# Fitting a minibinder to a yeast thioredoxin domain

The surface our binder covers is made of a short, partly helical stretch and two nearby loop regions. It offers nonpolar side chains to lean against, backbone groups open to hydrogen bonding, and some negative charge. It belongs to the thioredoxin domain of dolichyl-diphosphooligosaccharide--protein glycosyltransferase subunit 3 from Saccharomyces cerevisiae.

The target sequence: LKLANKSPKKIIPLKDSSFENILAPPHENAYIVALFTATAPEIGCSLCLELESEYDTIVASWFDDHPDAKSSNSDTSIFFTKVNLEDPSKTIPKAFQFFQLNNVPRLFIFKPNSPSILDHSVISISTDTGSERMKQIIQAIKQ

The starting binder, 84 residues long: MSTAVKRELKREFREAVERYLAAQPQYNPERVVRTFEKAVDKLSDEKAREVLEAFREIAKKYPEPEDYLKFIVAVMQAIKKALQ

Modelled complex:
Amino acid sequence: LKLANKSPKKIIPLKDSSFENILAPPHENAYIVALFTATAPEIGCSLCLELESEYDTIVASWFDDHPDAKSSNSDTSIFFTKVNLEDPSKTIPKAFQFFQLNNVPRLFIFKPNSPSILDHSVISISTDTGSERMKQIIQAIKQ
Amino acid sequence: MSTAVKRELKREFREAVERYLAAQPQYNPERVVRTFEKAVDKLSDEKAREVLEAFREIAKKYPEPEDYLKFIVAVMQAIKKALQ
Repeated sequence: LKLANKSPKKIIPLKDSSFENILAPPHENAYIVALFTATAPEIGCSLCLELESEYDTIVASWFDDHPDAKSSNSDTSIFFTKVNLEDPSKTIPKAFQFFQLNNVPRLFIFKPNSPSILDHSVISISTDTGSERMKQIIQAIKQ
Repeated sequence: MSTAVKRELKREFREAVERYLAAQPQYNPERVVRTFEKAVDKLSDEKAREVLEAFREIAKKYPEPEDYLKFIVAVMQAIKKALQ
């Protein structure tokens, strides 16, 4: 019986050794949201920096509304993950190459039973600011 | 001659960053340039010449704006190695 790690589980960092196993189907009854971002100052991604706190807020709000990780709605859980290019003098995260990402930030949703890890959905990230961007992301996740 | 190398490197880097990021509003070109310039100031003139040559090769390898991430990571790796 898992009494569950009581520490608030927020955002799972995807490592080079684990991202493929975590994101690949099947992940029974779980959607996985993945943010690909670059917060290293040398890269200069201002939108990534703004989105970092917004993503934290979205995740925290989700768990405030769903403290059991599930609602009466469904057996389905949502997990939140992130790949962050934090230090460009080191290797680019392998996930960036794996998904052929030319640009940041990117936000993907992986369904529990898709045919492959490459069959993911993309959430659009608006250049709008503040709550409008967060609303769009939340709406896309709820779909 | 020595100061000239660092000035040339900074100038060429700024020009390249402005080209890569001209149509990409998610980035802040000035922040990228200032960060690089601080690192260049720490180099010896010999190392600055090495970085300039590496930068030019990296810019040839990744000529398109959509190559920005590959470009900037490779350049930052080169300058960090030169600062060792």

The binder's loop around Q26, Y27 and N28 lies along target residues I43 to L47 and reaches the target's N103 and V104. Its helix 2 passes target E42, while helix 4 spans target I43, V104 and the region from L85 to I92.

Every structure and binding change here is computed rather than measured. Each trial edits the running best, beginning with the starting binder.

## The loop and its neighbouring helices

Will A22E, N28D, A78E and K81E let the binder engage the target more strongly? Of these residues, only N28 makes steady contact, a backbone-to-backbone hydrogen bond with target G44.

No, it is predicted to engage about as strongly, so the edits are left behind. D28 keeps the bond, plausibly because it needs no particular side chain, and the new glutamates find no lasting partner on the target.

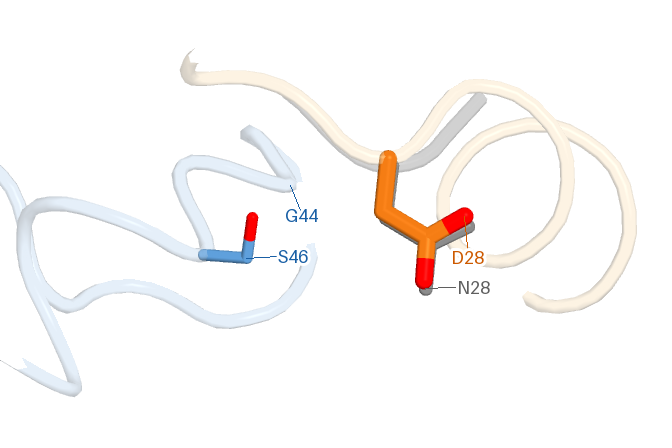
N28D is shown with the old side chain in gray, the new one in orange, and target G44 and S46 in blue. Throughout, dashed lines are the polar contacts of just the one model drawn; only those that persist from model to model count as bonds in the text.

Do Q26W, Y27W and N28D give the target a stronger partner? Q26 pairs its backbone with target S46 and L47, rests against L47, and hydrogen-bonds to N103 and the V104 backbone. Y27 nestles among target I43, G44, C45 and V104 and bonds to N103, while N28 holds target G44.

No, the prediction is a far weaker partner, and we discard it. The binder cannot be placed with confidence, so there are no new contacts to read. Adjacent tryptophans may be too bulky for this loop, though neither is tested alone.

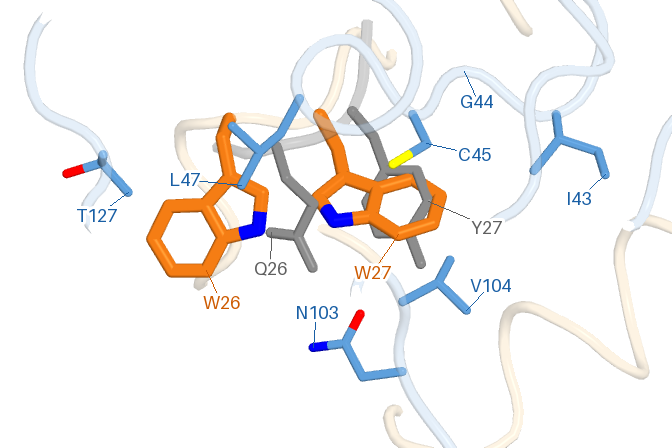
Y27W and Q26W appear with target I43, G44, C45, L47, N103 and V104.

What's the verdict on R31V, L69I and L83K? R31 grazes target P41, L69 sits against target N103 and V104, and L83 has no steady contact.

It is favorable, with stronger predicted binding, and all three edits enter the running best. V31 brushes target P41 and G44, I69 keeps the leucine's partners, and K83 stays off the interface. Compact, branched side chains may suit positions 31 and 69, but this trial cannot divide the credit.

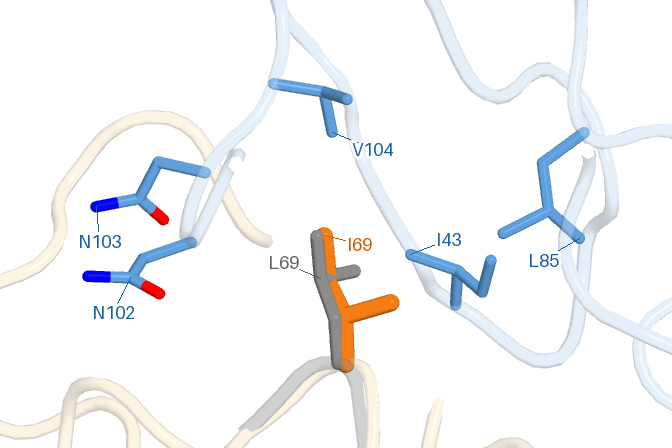
L69I is drawn with target I43, L85, N102, N103 and V104.

## The face of helix 4 and its surroundings

Which way does binding move with Y27W, Y68F, V73S and M76A? Y27 lies between the target's I43 to C45 stretch and N103 and V104. Y68 presses on target I43 and bonds to its backbone, V73 meets target P88 and I92, and M76 covers target E42, P88 and S89.

Predicted binding moves sharply downward, and the running best stands. W27 loses target V104, F68 loses steady contact altogether, S73 retains only target I92, and A76 gives up target S89. Binder Q26 also loses its backbone pairing. Removing a bonding hydroxyl and shrinking two nonpolar side chains probably loosens the helix, while tryptophan may displace the loop.

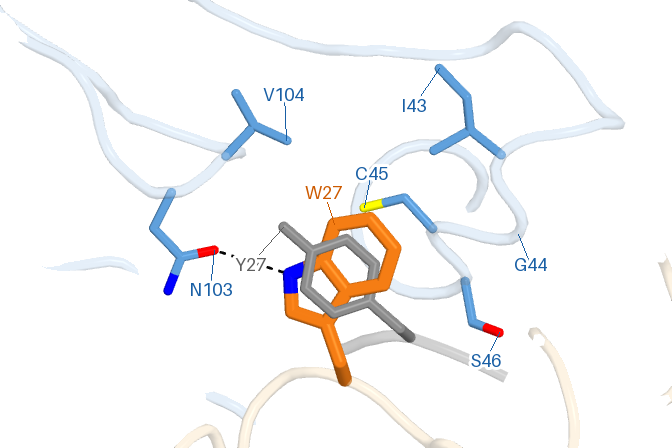
Y27W is shown among target I43 to S46, N103 and V104.

Do V31Y, E66Q, Y68M and Q77H damage binding? V31 skims target P41 and G44, and E66 skims target N102. Y68 holds target I43, while Q77 lies against target S89 and bonds to the K90 backbone.

They do: predicted binding suffers badly, and the edits are dropped. No reliable arrangement of the complex emerges. Methionine cannot replace tyrosine's hydroxyl bond, and a ring at 31 may crowd the interface, but either explanation is conjecture.

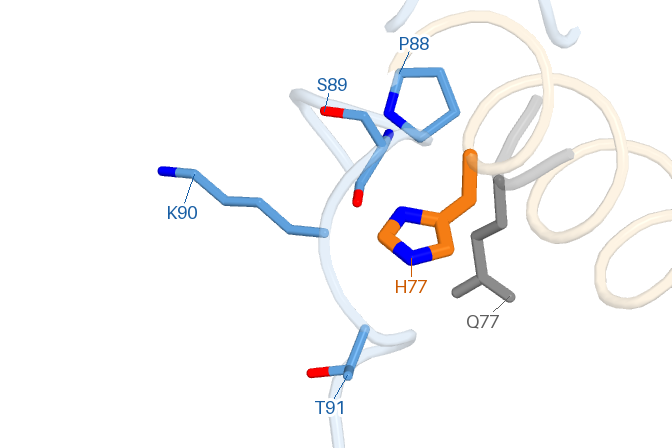
Q77H appears beside target P88, S89, K90 and T91.

Should we keep or toss T3S, Y20R and N28D? T3 and Y20 sit in helix 1 without steady target contact, and N28 has its backbone bond to target G44.

Either would do, since modelled binding is essentially unaffected, and we stay with the running best. D28 again preserves the bond. Binder I69 and I72 lose some packing, so a change in contacts need not mean a change in outcome.

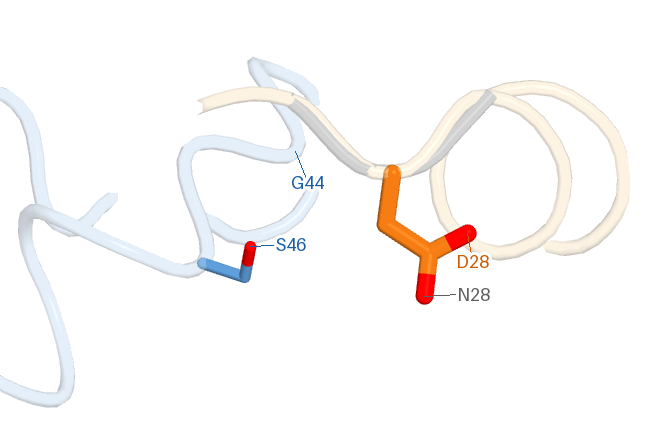
N28D is drawn next to target G44 and S46.

Will K83L alone make the binder engage more strongly? It restores the original leucine near the end of helix 4, where lysine has no steady target partner.

No, it is predicted to engage less strongly, so K83 stays. L83 makes no steady contact either, and small shifts elsewhere do not clearly explain the loss. Lysine may suit an exposed helix end or provide a helpful overall charge. This reversal suggests that L83K contributed to the earlier gain.

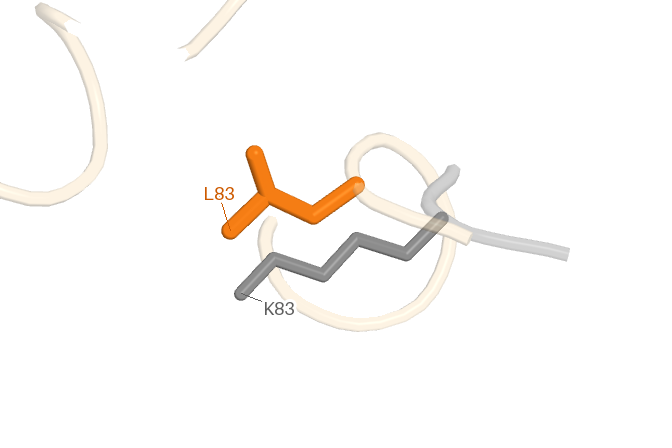
K83L is shown with no target residue near enough to draw.

Do N28D, Q77R and K80R make a stronger partner than the running best? N28 bonds to target G44, Q77 and K80 both rest on target S89, and Q77 bonds to the target's K90 backbone.

No, a slightly weaker one is predicted, and we pass it over. D28 and R77 retain the old contacts, while R80 adds a salt bridge to target D87 and a hydrogen bond to S89. Binder I72, however, slips off target I43. Perhaps exposed polar bonds, which compete with water, repay too little of the cost of ordering long side chains.

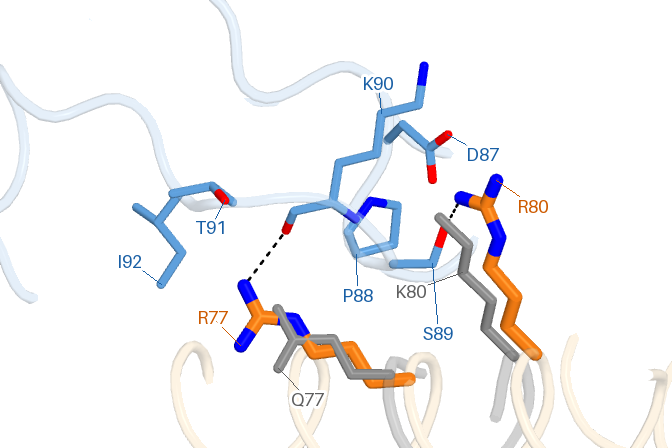
Q77R and K80R appear alongside target residues D87 to I92.

## Helix 2 and the adjoining loop

How should we judge A39K? This alanine in helix 2 has no steady contact with the target.

Favorably, by a small margin: predicted binding is slightly stronger, and K39 joins the running best. The lysine lies against target E42 and forms a salt bridge with it. Its reach and opposite charge plausibly add a little at the edge of the interface.

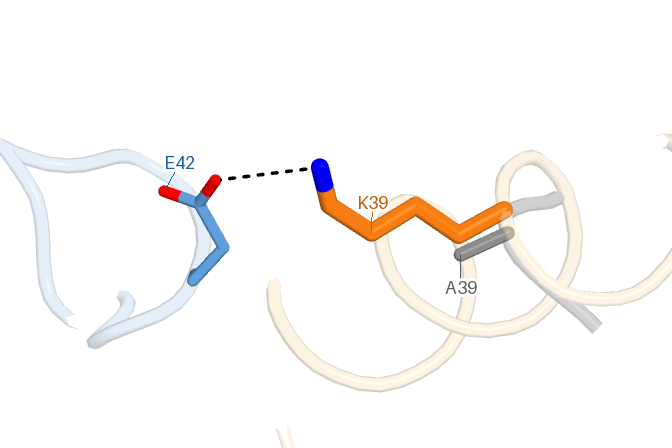
A39K is shown with target E42.

In which direction does Y27F move binding? The tyrosine contacts target I43, G44, C45 and V104, and in the running best it hydrogen-bonds to target N103 and the V104 backbone.

In neither direction, by the prediction, so Y27 remains. F27 loses both hydrogen bonds but keeps all the packing, which suggests that the fit of the ring matters more than its hydroxyl.

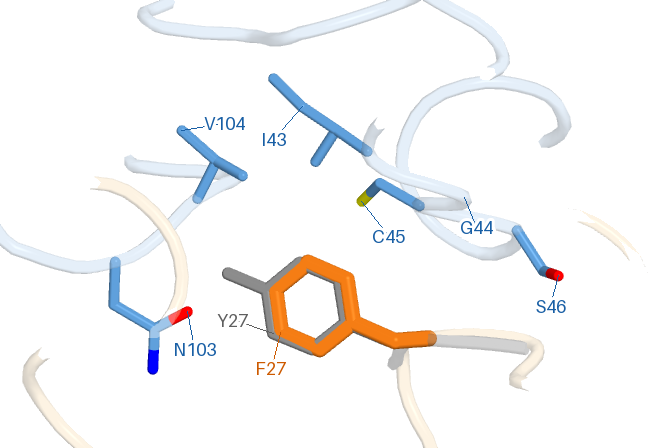
Y27F is drawn among target I43 to S46, N103 and V104.

Do M1N, F13Y and V32A harm binding? M1 and F13 lack steady target contacts, and V32 only brushes target P41 to G44.

They don't; computed binding is stable, and the running best is unchanged. N1 and Y13 stay off the interface, and A32 keeps the same light touch. Binder V31 settles against target P41 and G44, perhaps because its neighbour is smaller, but with no evident benefit.

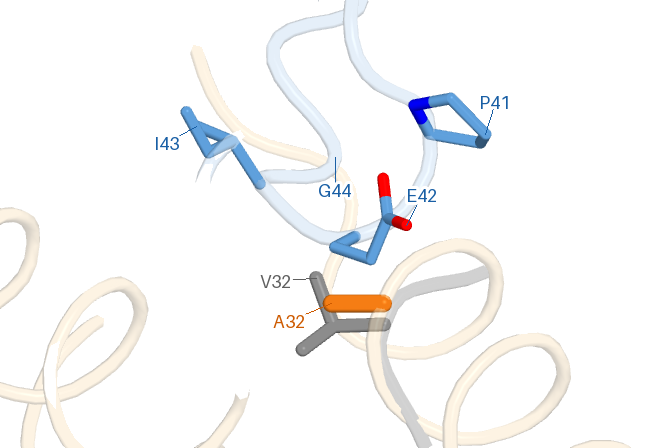
V32A appears with target P41, E42, I43 and G44.

Would you keep or toss Q26I, V31L, I69L and Q77Y? Q26 pairs with the backbone of target S46 and L47, leans on L47 and bonds to N103. V31 grazes target P41 and G44, I69 meets target N103 and V104, and Q77 holds target S89 and K90.

Toss them, because predicted binding is far worse. I26 keeps its backbone pairing but loses the bond to target N103, and Y77 loses the bond to target K90. L31 still only grazes, L69 shifts to target F96, and binder Y27 and Y68 both lose packing against target I43. Lost polar bonds and altered shape may together unseat the interface, though no single edit can be blamed.

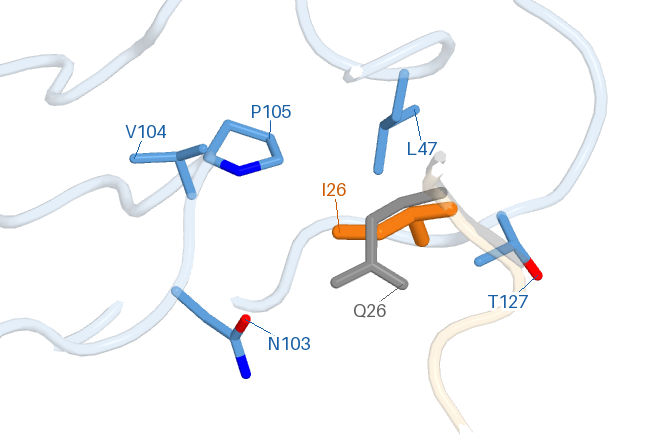
Q26I is shown with target L47, N103, V104, P105 and T127.

Will M1N, Y20R, V32A and E50K let the binder hold the target more strongly? V32 lightly touches target P41 to G44, and the others have no steady contact.

Yes, slightly more strongly in the prediction, and all four are carried forward. A32 keeps its light touch, N1, R20 and K50 remain off the interface, and binder V31 again settles on target P41 and G44. That packing appeared earlier without a gain, so contacts alone do not explain this result. Added positive charge might help, but E50K, the only previously untried edit, is not isolated.

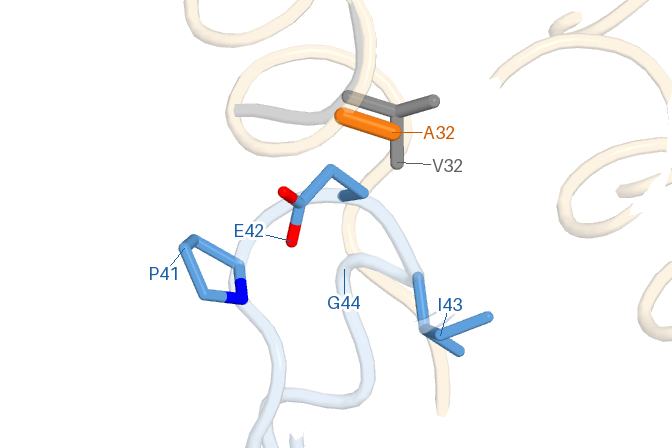
V32A is drawn beside target residues P41 to G44.

Does K39A offer the target a stronger partner? K39 currently lies against target E42 and forms a salt bridge with it.

No, an equivalent one is predicted, and K39 stays. A39 has no steady contact, while binder Y27 gains a bond to the target's V104 backbone. Since adding the lysine helped only slightly, its bridge appears to be a marginal benefit that depends on the rest of the design.

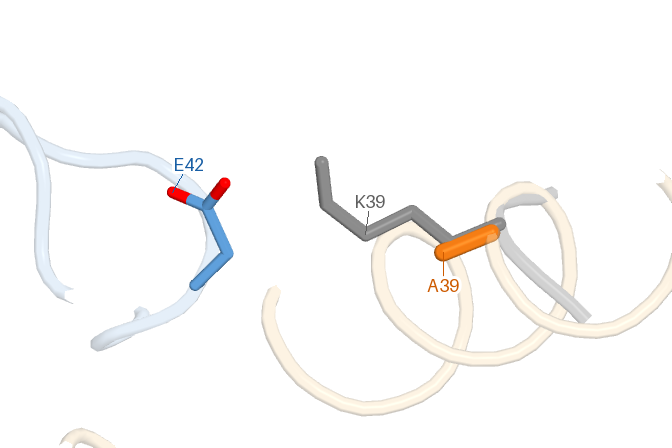
K39A appears with target E42.

## The whole interface

The overall best carries M1N, Y20R, R31V, V32A, A39K, E50K, L69I and L83K. It is predicted to bind far better than the start, with moderate confidence in the modelled interface.

Its sequence: NSTAVKRELKREFREAVERRLAAQPQYNPEVAVRTFEKKVDKLSDEKARKVLEAFREIAKKYPEPEDYIKFIVAVMQAIKKAKQ

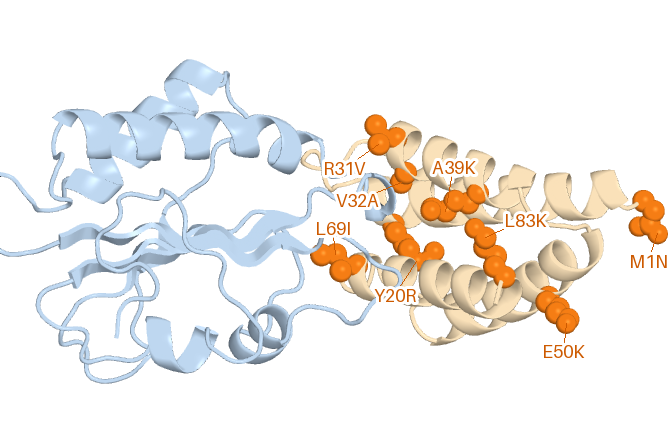
The final complex shows the target in pale blue and the binder in pale orange, with side chains that differ from the start as orange spheres.

So what does this target want? The predictions favor a binder loop whose backbone at 26 and 28 pairs with target S46, L47 and G44. Glutamine suits 26, either tyrosine or phenylalanine fills 27, and 28 appears to tolerate asparagine or aspartate.

On helix 4, they favor Y68 bonding to target I43, nonpolar I69, I72, V73 and M76 covering the surface around target I43, P88, I92 and V104, and Q77 reaching the target's K90 backbone. Small side chains at binder 31 and 32 fit beside target P41, and lysine at 39 is optional. Lysine is preferred over leucine at 83, even without contact.

The predictions argue against tryptophans in the loop, stripping down helix 4's contact face, and replacing Q26, Y68 or Q77 with residues that lose their hydrogen bonds, although each warning comes from combined edits. An extra salt bridge is no guarantee of better predicted binding, so preserve the loop's backbone pairing and the nonpolar fit first.